The target is the bacterial large ribosomal subunit protein bL17.

Target sequence (its residues carry no prefix below): MPRPKKGPRLGGSPSHQRKILANLAAQLIVHERITTTTAKAKLLRPYVEKIITKAKRGDLHARRLVLRKIPDADVVTKLFDEVGPRYAERPGGYTRITRVGPRRGDGAEQAIIELV

Starting antibody Fv (heavy chain H: and light chain L:, each numbered sequentially): VH: DVQLQESGPSLVKPSQTLSLTCSVTGDTKFFYLWSWIRKFPGNRLEYMGFVRDSGSATYNPSLKSRISITRDTSKNQYYLDLNSVTTEDTATYYCANVTSGYWGQGTLVTVSA VL: DIVLTQSPATLSVTPGNSVSLSCRASQSVDYRLHWYQQKSHESPRLLIKYIDERMSGIPSRFSGSGSGTDFTLSINSVETEDFGMYFCQQYMNYRMTFGGGTKLEIK

Folding the sequences together gives this model.
Amino acid sequence: MPRPKKGPRLGGSPSHQRKILANLAAQLIVHERITTTTAKAKLLRPYVEKIITKAKRGDLHARRLVLRKIPDADVVTKLFDEVGPRYAERPGGYTRITRVGPRRGDGAEQAIIELV
Amino acid sequence: DVQLQESGPSLVKPSQTLSLTCSVTGDTKFFYLWSWIRKFPGNRLEYMGFVRDSGSATYNPSLKSRISITRDTSKNQYYLDLNSVTTEDTATYYCANVTSGYWGQGTLVTVSA
Amino acid sequence: DIVLTQSPATLSVTPGNSVSLSCRASQSVDYRLHWYQQKSHESPRLLIKYIDERMSGIPSRFSGSGSGTDFTLSINSVETEDFGMYFCQQYMNYRMTFGGGTKLEIK
Repeated sequence: MPRPKKGPRLGGSPSHQRKILANLAAQLIVHERITTTTAKAKLLRPYVEKIITKAKRGDLHARRLVLRKIPDADVVTKLFDEVGPRYAERPGGYTRITRVGPRRGDGAEQAIIELV
Repeated sequence: DVQLQESGPSLVKPSQTLSLTCSVTGDTKFFYLWSWIRKFPGNRLEYMGFVRDSGSATYNPSLKSRISITRDTSKNQYYLDLNSVTTEDTATYYCANVTSGYWGQGTLVTVSA
Repeated sequence: DIVLTQSPATLSVTPGNSVSLSCRASQSVDYRLHWYQQKSHESPRLLIKYIDERMSGIPSRFSGSGSGTDFTLSINSVETEDFGMYFCQQYMNYRMTFGGGTKLEIK
């Protein structure tokens, strides 16, 4: 059986995947370091880095675009007032993924994704 | 359902250190800039600085040489230390998370000989 | 630091009438302009964030407008509970500043 494309296959519809990624992005913005499966971390990285790039612009239009993806105003406020400005001089690569091995129980490969 | 409460002395002598505690209860999921603000007689508000959950702090440059803001996440508290106070430091001190709009009720600190 | 100048310093109004409070910044704050209310013996209360984003639980009679350097807080049909101090606040580059305030009082 061909393996489903790793990372992007979270089950369900594209809108379900977007909700999972939006929640993970919100968690990463709030805690700045989260543990999740390696598959989810790899999907999350490009998703959240695009969002951080919009926060570096810092204008009202960018805020409204991000709110459509992450409709939690408190998270977006932290993103635009703290996280985005932090990376003003950095052209990309705002996250790091570190593998931490399989978890107990089902053996799923775990990783830490964190803001650099 | 979030509350911030300042505690500490109401009277401090000049040249001493003013030490205040902010105790926080409730859901602090969106609290990430743990701030101190003071209000002088005459209604002027001054932002003193903040500490992040990481322990990293940023201070108003006018206070930088004598201010320290720290956090103890295990106690859900954060602290203000202001060294070498003068009578000009007499003010109502607030702990706040200004990005979320939550403020404590404020505590008046008088600096007097 | 960015200076915020509020006018008028005092505004006397009969309940039921509408008012506008002005805040002018010494340089552009883009959209990072916020409004607080402080009643006697109370802590500041955030009313409006980012020019016009009303906080949860704030009555619809409060609204904000403006851009760049010129901002307005409007209170439609003032109620007796609205009397107190109003401050604008900006947050650019971690250097928060507050305006001097407008006192809203009963005429």

Every structure and binding outcome here comes from a model's predictions, and none is measured.

The first design, H:Y32P/L:Y31D/L:Y94D, is less likely to bind than the start, by the model, and cannot be placed reliably. H:Tyr32 lay against Lys78, L:Tyr31 against Asp59, Leu60 and Arg63, and L:Tyr94 hydrogen-bonded to Glu82. Removing the rings while adding negative charge near acidic residues may be too costly. The start remains the working design.

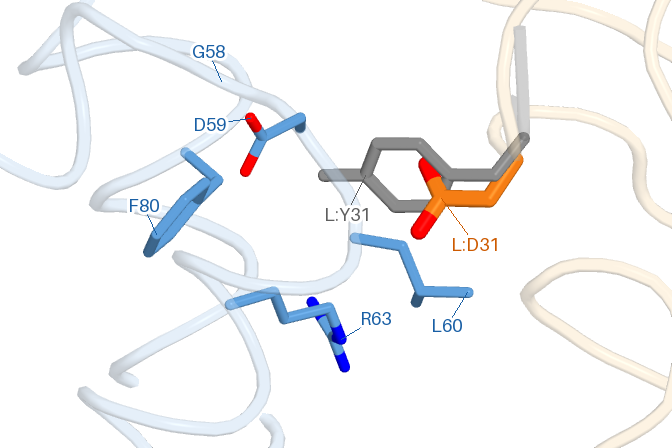
L:Y31D laid onto the earlier pose near Gly58, Asp59, Leu60 and Arg63, with the old side chain gray, the new one orange and target residues blue. Each close-up shows one of several predicted models, with close polar atoms joined by dashes; the text follows the consensus of the predictions, so the two can differ.

With H:Y32E alone, predicted binding is weaker, and the change is dropped. No dependable pose emerges. Glutamate might seem a natural partner for Lys78, but the tyrosine's contact suggests that this CDR-H1 position needs nonpolar surface more than opposite charge.

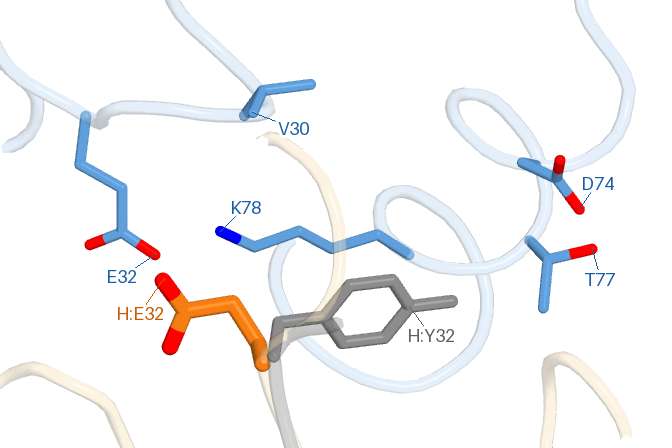
H:Y32E laid onto the earlier pose near Val30, Asp74 and Lys78.

L:Y94N makes binding more likely, by the model, and is carried forward. In CDR-L3, the tyrosine hydrogen-bonded to the side chain and backbone of Glu82, whereas asparagine only grazes Pro85. L:Tyr31 also loses its bond to the Gly58 backbone. These contacts do not explain the gain.

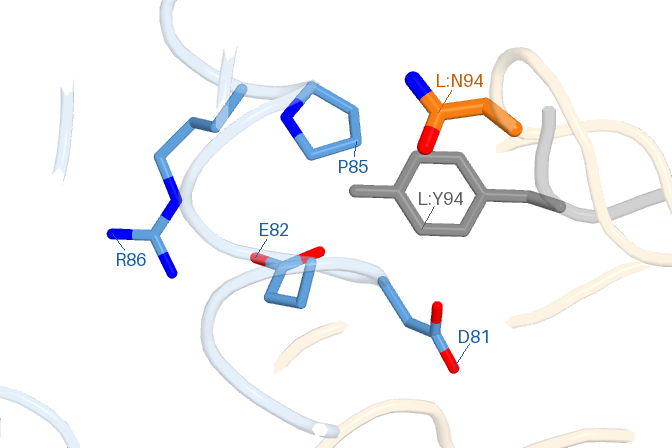
L:Y94N beside Asp81, Glu82, Pro85 and Arg86.

Adding L:D30S/L:Y91F weakens predicted binding. L:Asp30 touched Asp59 and bonded to the Leu60 backbone, while L:Tyr91 bonded to the Asp81 backbone. Neither replacement keeps a lasting contact, and a new salt bridge from L:Asp52 to Arg64 apparently does not compensate. The working design stays as it is.

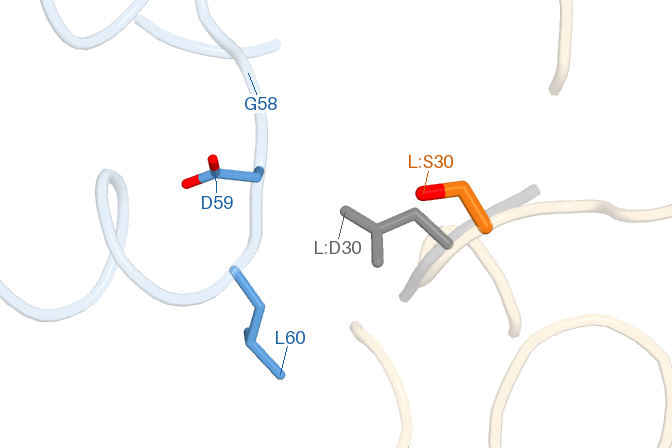
L:D30S beside Gly58, Asp59 and Leu60.

The design with H:K29P/L:Y50F/L:Y91V is less likely to bind, by the model, and is set aside. H:Lys29 only brushed Val30, but L:Tyr50 and L:Tyr91 both hydrogen-bonded to Asp81, and their replacements lack hydroxyls. Proline may also distort CDR-H1. With the pose uncertain, the cause remains open.

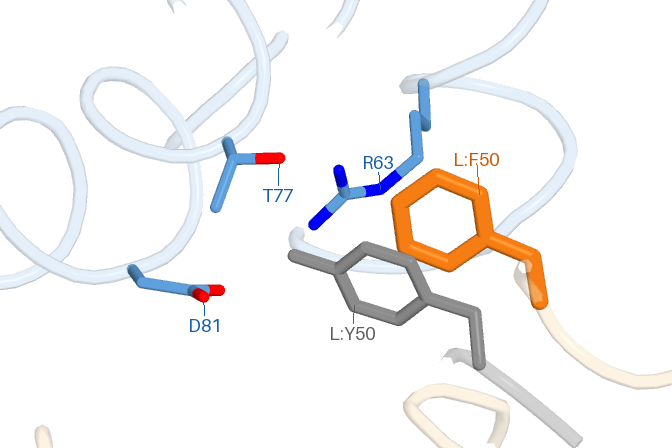
L:Y50F near Arg63, Thr77 and Asp81.

Predicted binding is far stronger with H:L33Y/L:D30S/L:R95E, which becomes the working design. H:Leu33 rested against Glu82. The tyrosine stretches along a target helix past Asp74, Thr77 and Lys78, hydrogen-bonding to Glu82 and, through its backbone, to Asp74. The pose shifts, moving H:Phe30 from Val30 and Asp74 to Ala26, Gln27 and Asp72. Neither light-chain replacement makes a persistent contact, so the tyrosine is the visible candidate, though this design does not isolate it.

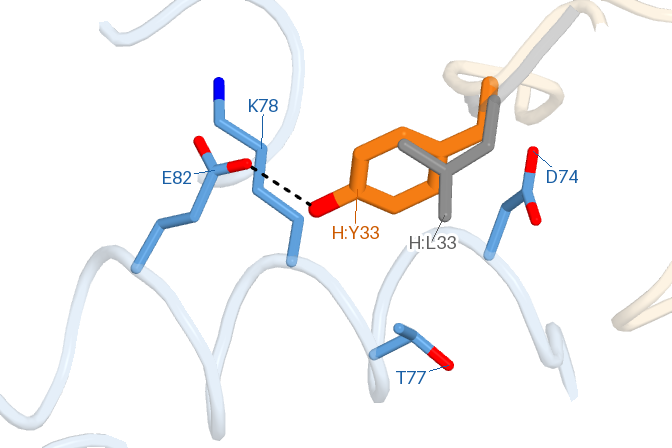
H:L33Y, with the old binder laid onto the new pose, beside Asp74, Thr77, Lys78 and Glu82.

H:Y33F/L:Y31S/L:Y50D leaves the antibody much less likely to bind, by the model, and is discarded. Phenylalanine cannot make H:Tyr33's side-chain bond to Glu82. L:Tyr31 and L:Tyr50 both lay against Leu60 and bonded to Arg63, and short polar residues probably cannot cover that surface. The pose is too uncertain to divide the blame.

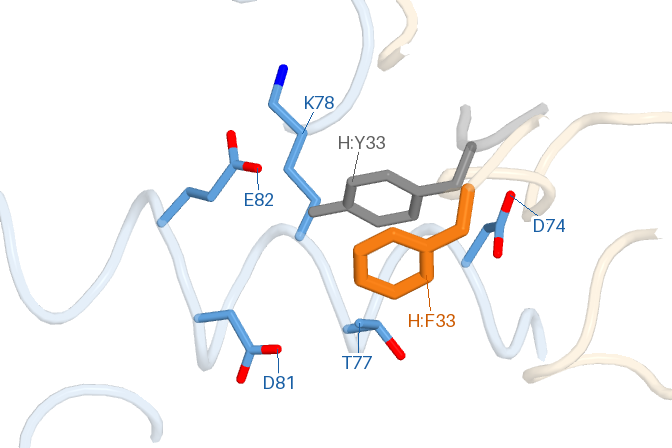
H:Y33F laid onto the earlier pose near Asp74, Thr77, Lys78 and Glu82.

Under H:R52A, predicted binding falls sharply. This CDR-H2 arginine lay against Glu82 and formed a salt bridge with it, while alanine holds no contact. As nothing else was changed, the long, positive side chain appears important, and the working design keeps it.

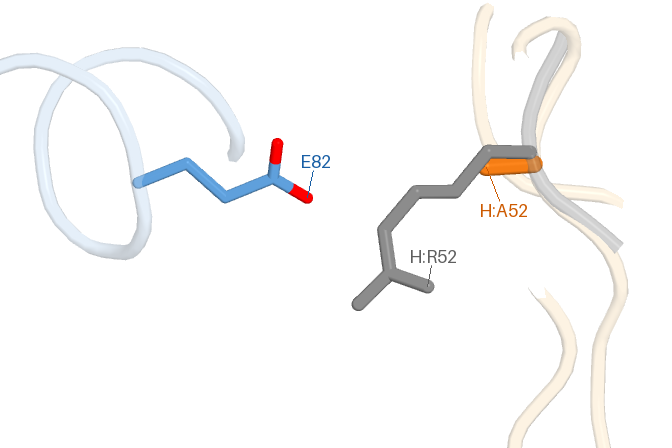
H:R52A beside Glu82.

The reversal H:Y33L also gives much weaker predicted binding. Leucine merely skims Glu82, giving up the tyrosine's contacts along the helix. H:Tyr32 and H:Asn97 lose their bonds to Asp74, and H:Phe30 returns to Val30. This isolates H:Tyr33, which is retained, and suggests that it also holds its neighbors in place.

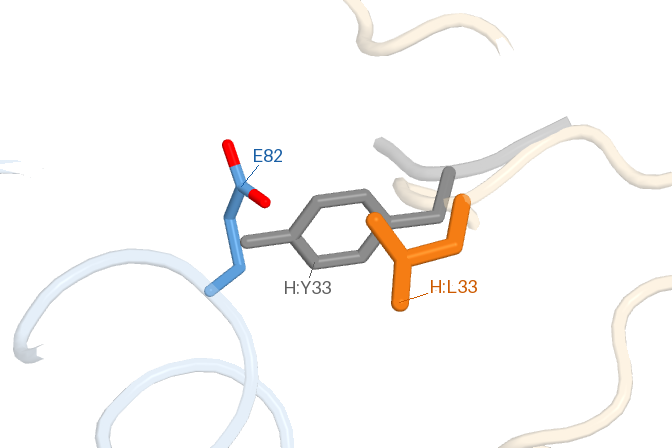
H:Y33L, with the old binder laid onto the new pose, beside Glu82.

By the model, H:Y32R/H:S100P/L:E53D is far less likely to bind, and it is not kept. H:Tyr32 contacted Asp74 and Lys78, while H:Ser100 lightly touched Ala73 and Asp74, and L:Glu53 grazed Arg64. Arginine could repel Lys78 and proline could reshape CDR-H3, but there is no trustworthy pose to check.

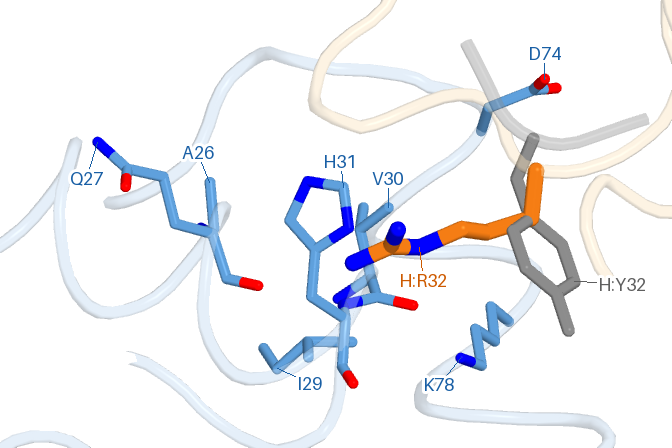
H:Y32R laid onto the earlier pose near Val30, Asp74 and Lys78.

H:F31L/H:Y32I strengthens predicted binding and joins the working design. H:Leu31 just brushes Asp74, as the phenylalanine did. H:Ile32 keeps the tyrosine's contacts with Asp74 and Lys78, including the backbone hydrogen bond, and adds Val30. A branched hydrocarbon plausibly fits well between valine and the nonpolar stem of lysine, although either change could contribute.

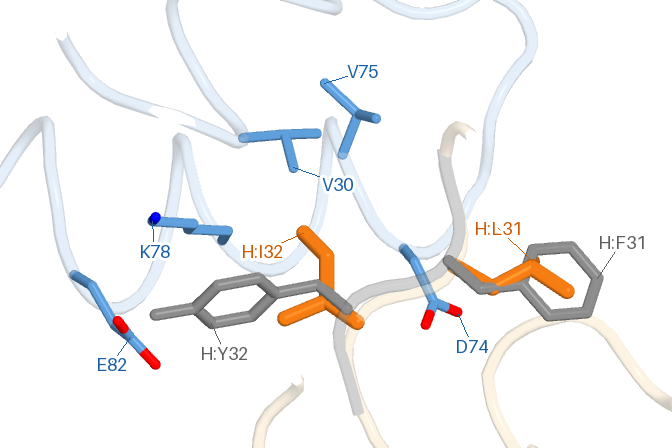
H:Y32I and H:F31L near Val30, Asp74, Val75 and Lys78.

With H:T99S/L:Y91F, predicted binding is about the same, so the working design is unchanged. In CDR-H3, H:Thr99 bonded to Asp74 and rested on Thr77, while serine bonds to Thr77 and rests on Ala73, perhaps an even trade. Either ring at L:91 now makes only marginal contact with Asp81. L:Tyr31 loses its bond to Arg63 without an evident net cost.

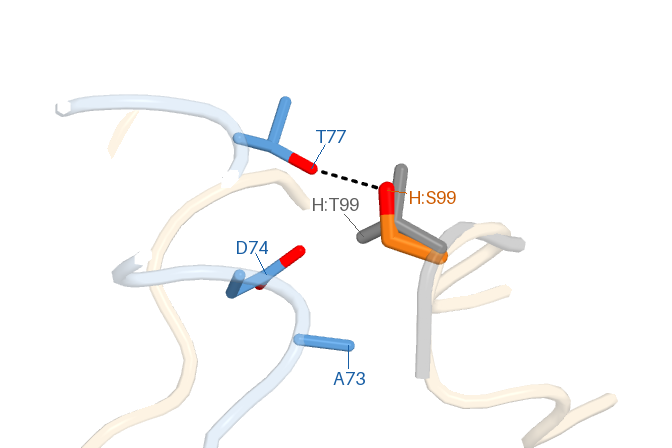
H:T99S beside Ala73, Asp74 and Thr77.

The pair H:Y33R/L:Y31W is much less likely to bind, by the model, and is dropped. Arginine forms a salt bridge with Glu82 and keeps the backbone bond to Asp74, but loses the tyrosine's close fit along the helix. Tryptophan preserves most of L:Tyr31's contacts around the Gly58–Asp59 loop, though not its bond to Arg63.

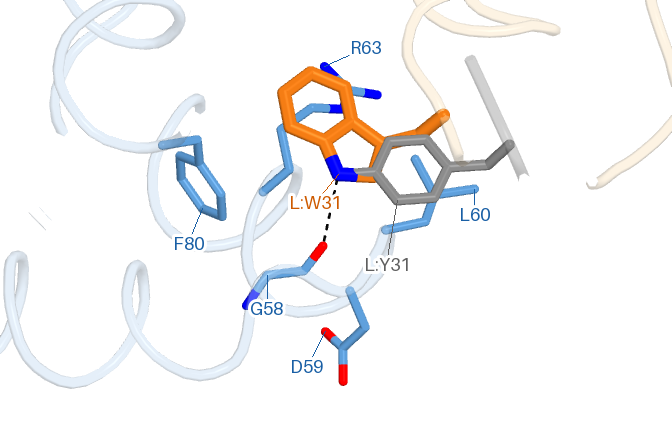
L:Y31W beside Gly58, Asp59, Leu60 and Arg63.

Predicted binding is far weaker for H:F30V/H:N97D/L:Y31F, which has no reliable pose and is not adopted. Valine is probably too small to span Ala26, Gln27, Asp72 and Val75 as H:Phe30 did. H:Asn97 bonded to Asp74, which aspartate would tend to repel, and L:Phe31 lacks the tyrosine's hydrogen-bonding hydroxyl. Any of these could matter.

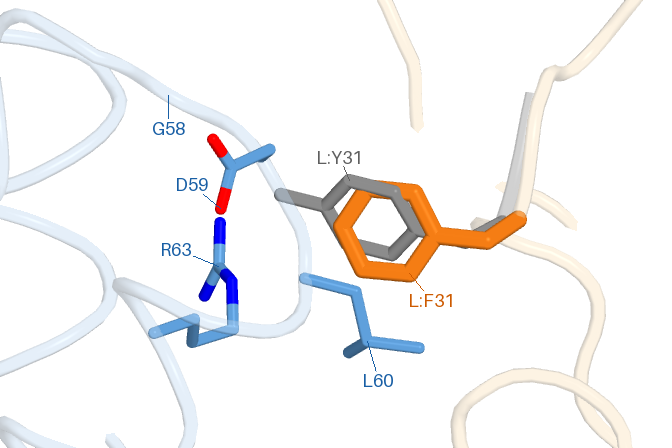
L:Y31F laid onto the earlier pose near Gly58, Asp59, Leu60 and Arg63.

On its own, H:Y33R weakens predicted binding, and the tyrosine stays. Arginine forms salt bridges with Asp81 and Glu82 and touches Asp74 and Thr77, but misses Lys78. Even beside these acids, charge pairing seems not to replace a broad ring. The loss is smaller than with H:Y33R/L:Y31W, suggesting that the tryptophan added a cost there.

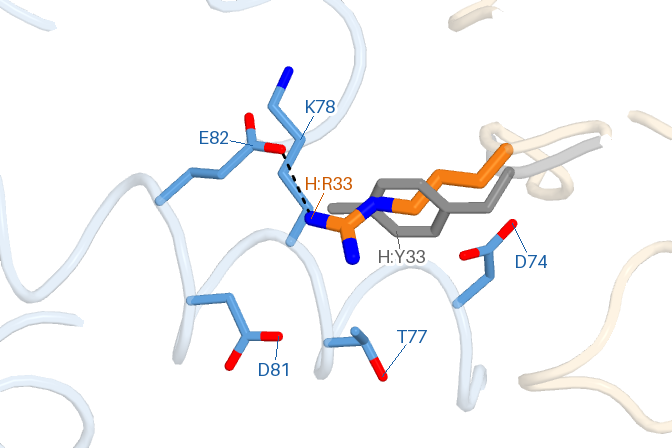
H:Y33R beside Asp74, Thr77, Lys78, Asp81 and Glu82.

H:L31F/H:I32F/L:S30D lowers the modelled likelihood of binding and is left behind. H:31 still only grazes Asp74, and neither residue at L:30 holds the target. H:Phe32 keeps Lys78 and the backbone bond to Asp74, but no longer nestles against Val30 or Asp74. This fits a preference for isoleucine over a ring, without proving it.

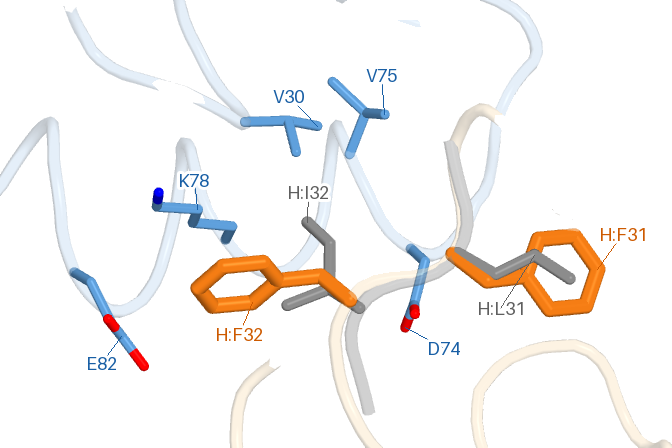
H:I32F and H:L31F near Val30, Asp74, Val75 and Lys78.

With H:R52I/H:T99V, predicted binding is much weaker, and the working design stands. Isoleucine loses the salt bridge to Glu82, and H:Tyr33's bond to that residue disappears too. Valine resembles threonine in shape but cannot bond to Asp74, and only skims Thr77 and Asp81. Given the result for H:R52A, losing the arginine could be enough.

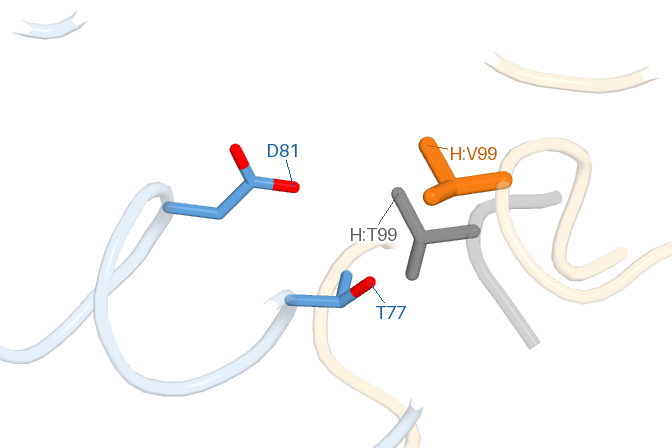
H:T99V, with the old binder laid onto the new pose, beside Thr77 and Asp81.

The best design overall carries H:F31L/H:Y32I/H:L33Y and L:D30S/L:Y94N/L:R95E. It is far more likely to bind than the start, by the model, and its interface is predicted with confidence.

Final sequence: VH: DVQLQESGPSLVKPSQTLSLTCSVTGDTKFLIYWSWIRKFPGNRLEYMGFVRDSGSATYNPSLKSRISITRDTSKNQYYLDLNSVTTEDTATYYCANVTSGYWGQGTLVTVSA VL: DIVLTQSPATLSVTPGNSVSLSCRASQSVSYRLHWYQQKSHESPRLLIKYIDERMSGIPSRFSGSGSGTDFTLSINSVETEDFGMYFCQQYMNNEMTFGGGTKLEIK

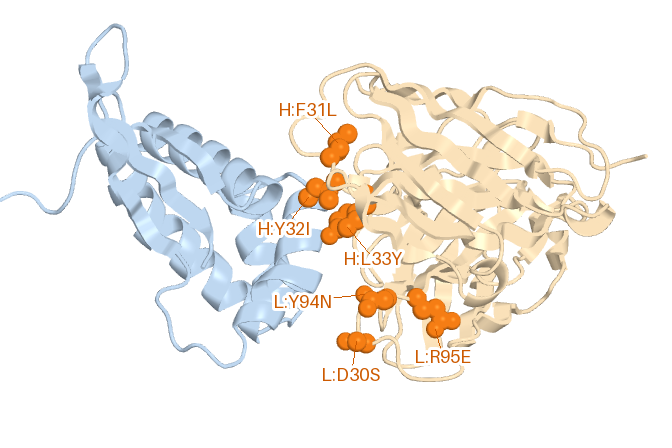
The whole final complex, with the target pale blue, the binder pale orange and side chains that differ from the start as orange spheres.

The predictions favor a binder that covers the helical face from Asp74 to Glu82 with both nonpolar surface and hydrogen bonds. Single changes give the firmest support to tyrosine at H:33, lying along that helix, and arginine at H:52, paired with Glu82. Isoleucine appears to suit H:32, between Val30 and Lys78. Small, neutral polar residues at H:97, H:99 and H:100 bond to Asp74, and serine seems tolerable at H:99.

With less direct evidence, the predictions favor keeping phenylalanine at H:30 over Ala26, Gln27 and Val75, and tyrosines at L:31 and L:50 against Leu60 and Arg63. Salt bridges from L:Arg32 to Asp81, and from L:Asp52 and L:Glu53 to Arg64, complete the modelled interface. Asparagine is favored over tyrosine at L:94, for reasons the contacts leave unclear.

The predictions argue against removing the charge at H:52, placing leucine or arginine at H:33, or placing glutamate at H:32. Designs that introduced proline into the heavy-chain loops also fared poorly, though always alongside other changes. Above all, they discourage trading a well-seated ring for a charge simply because an opposite charge lies nearby.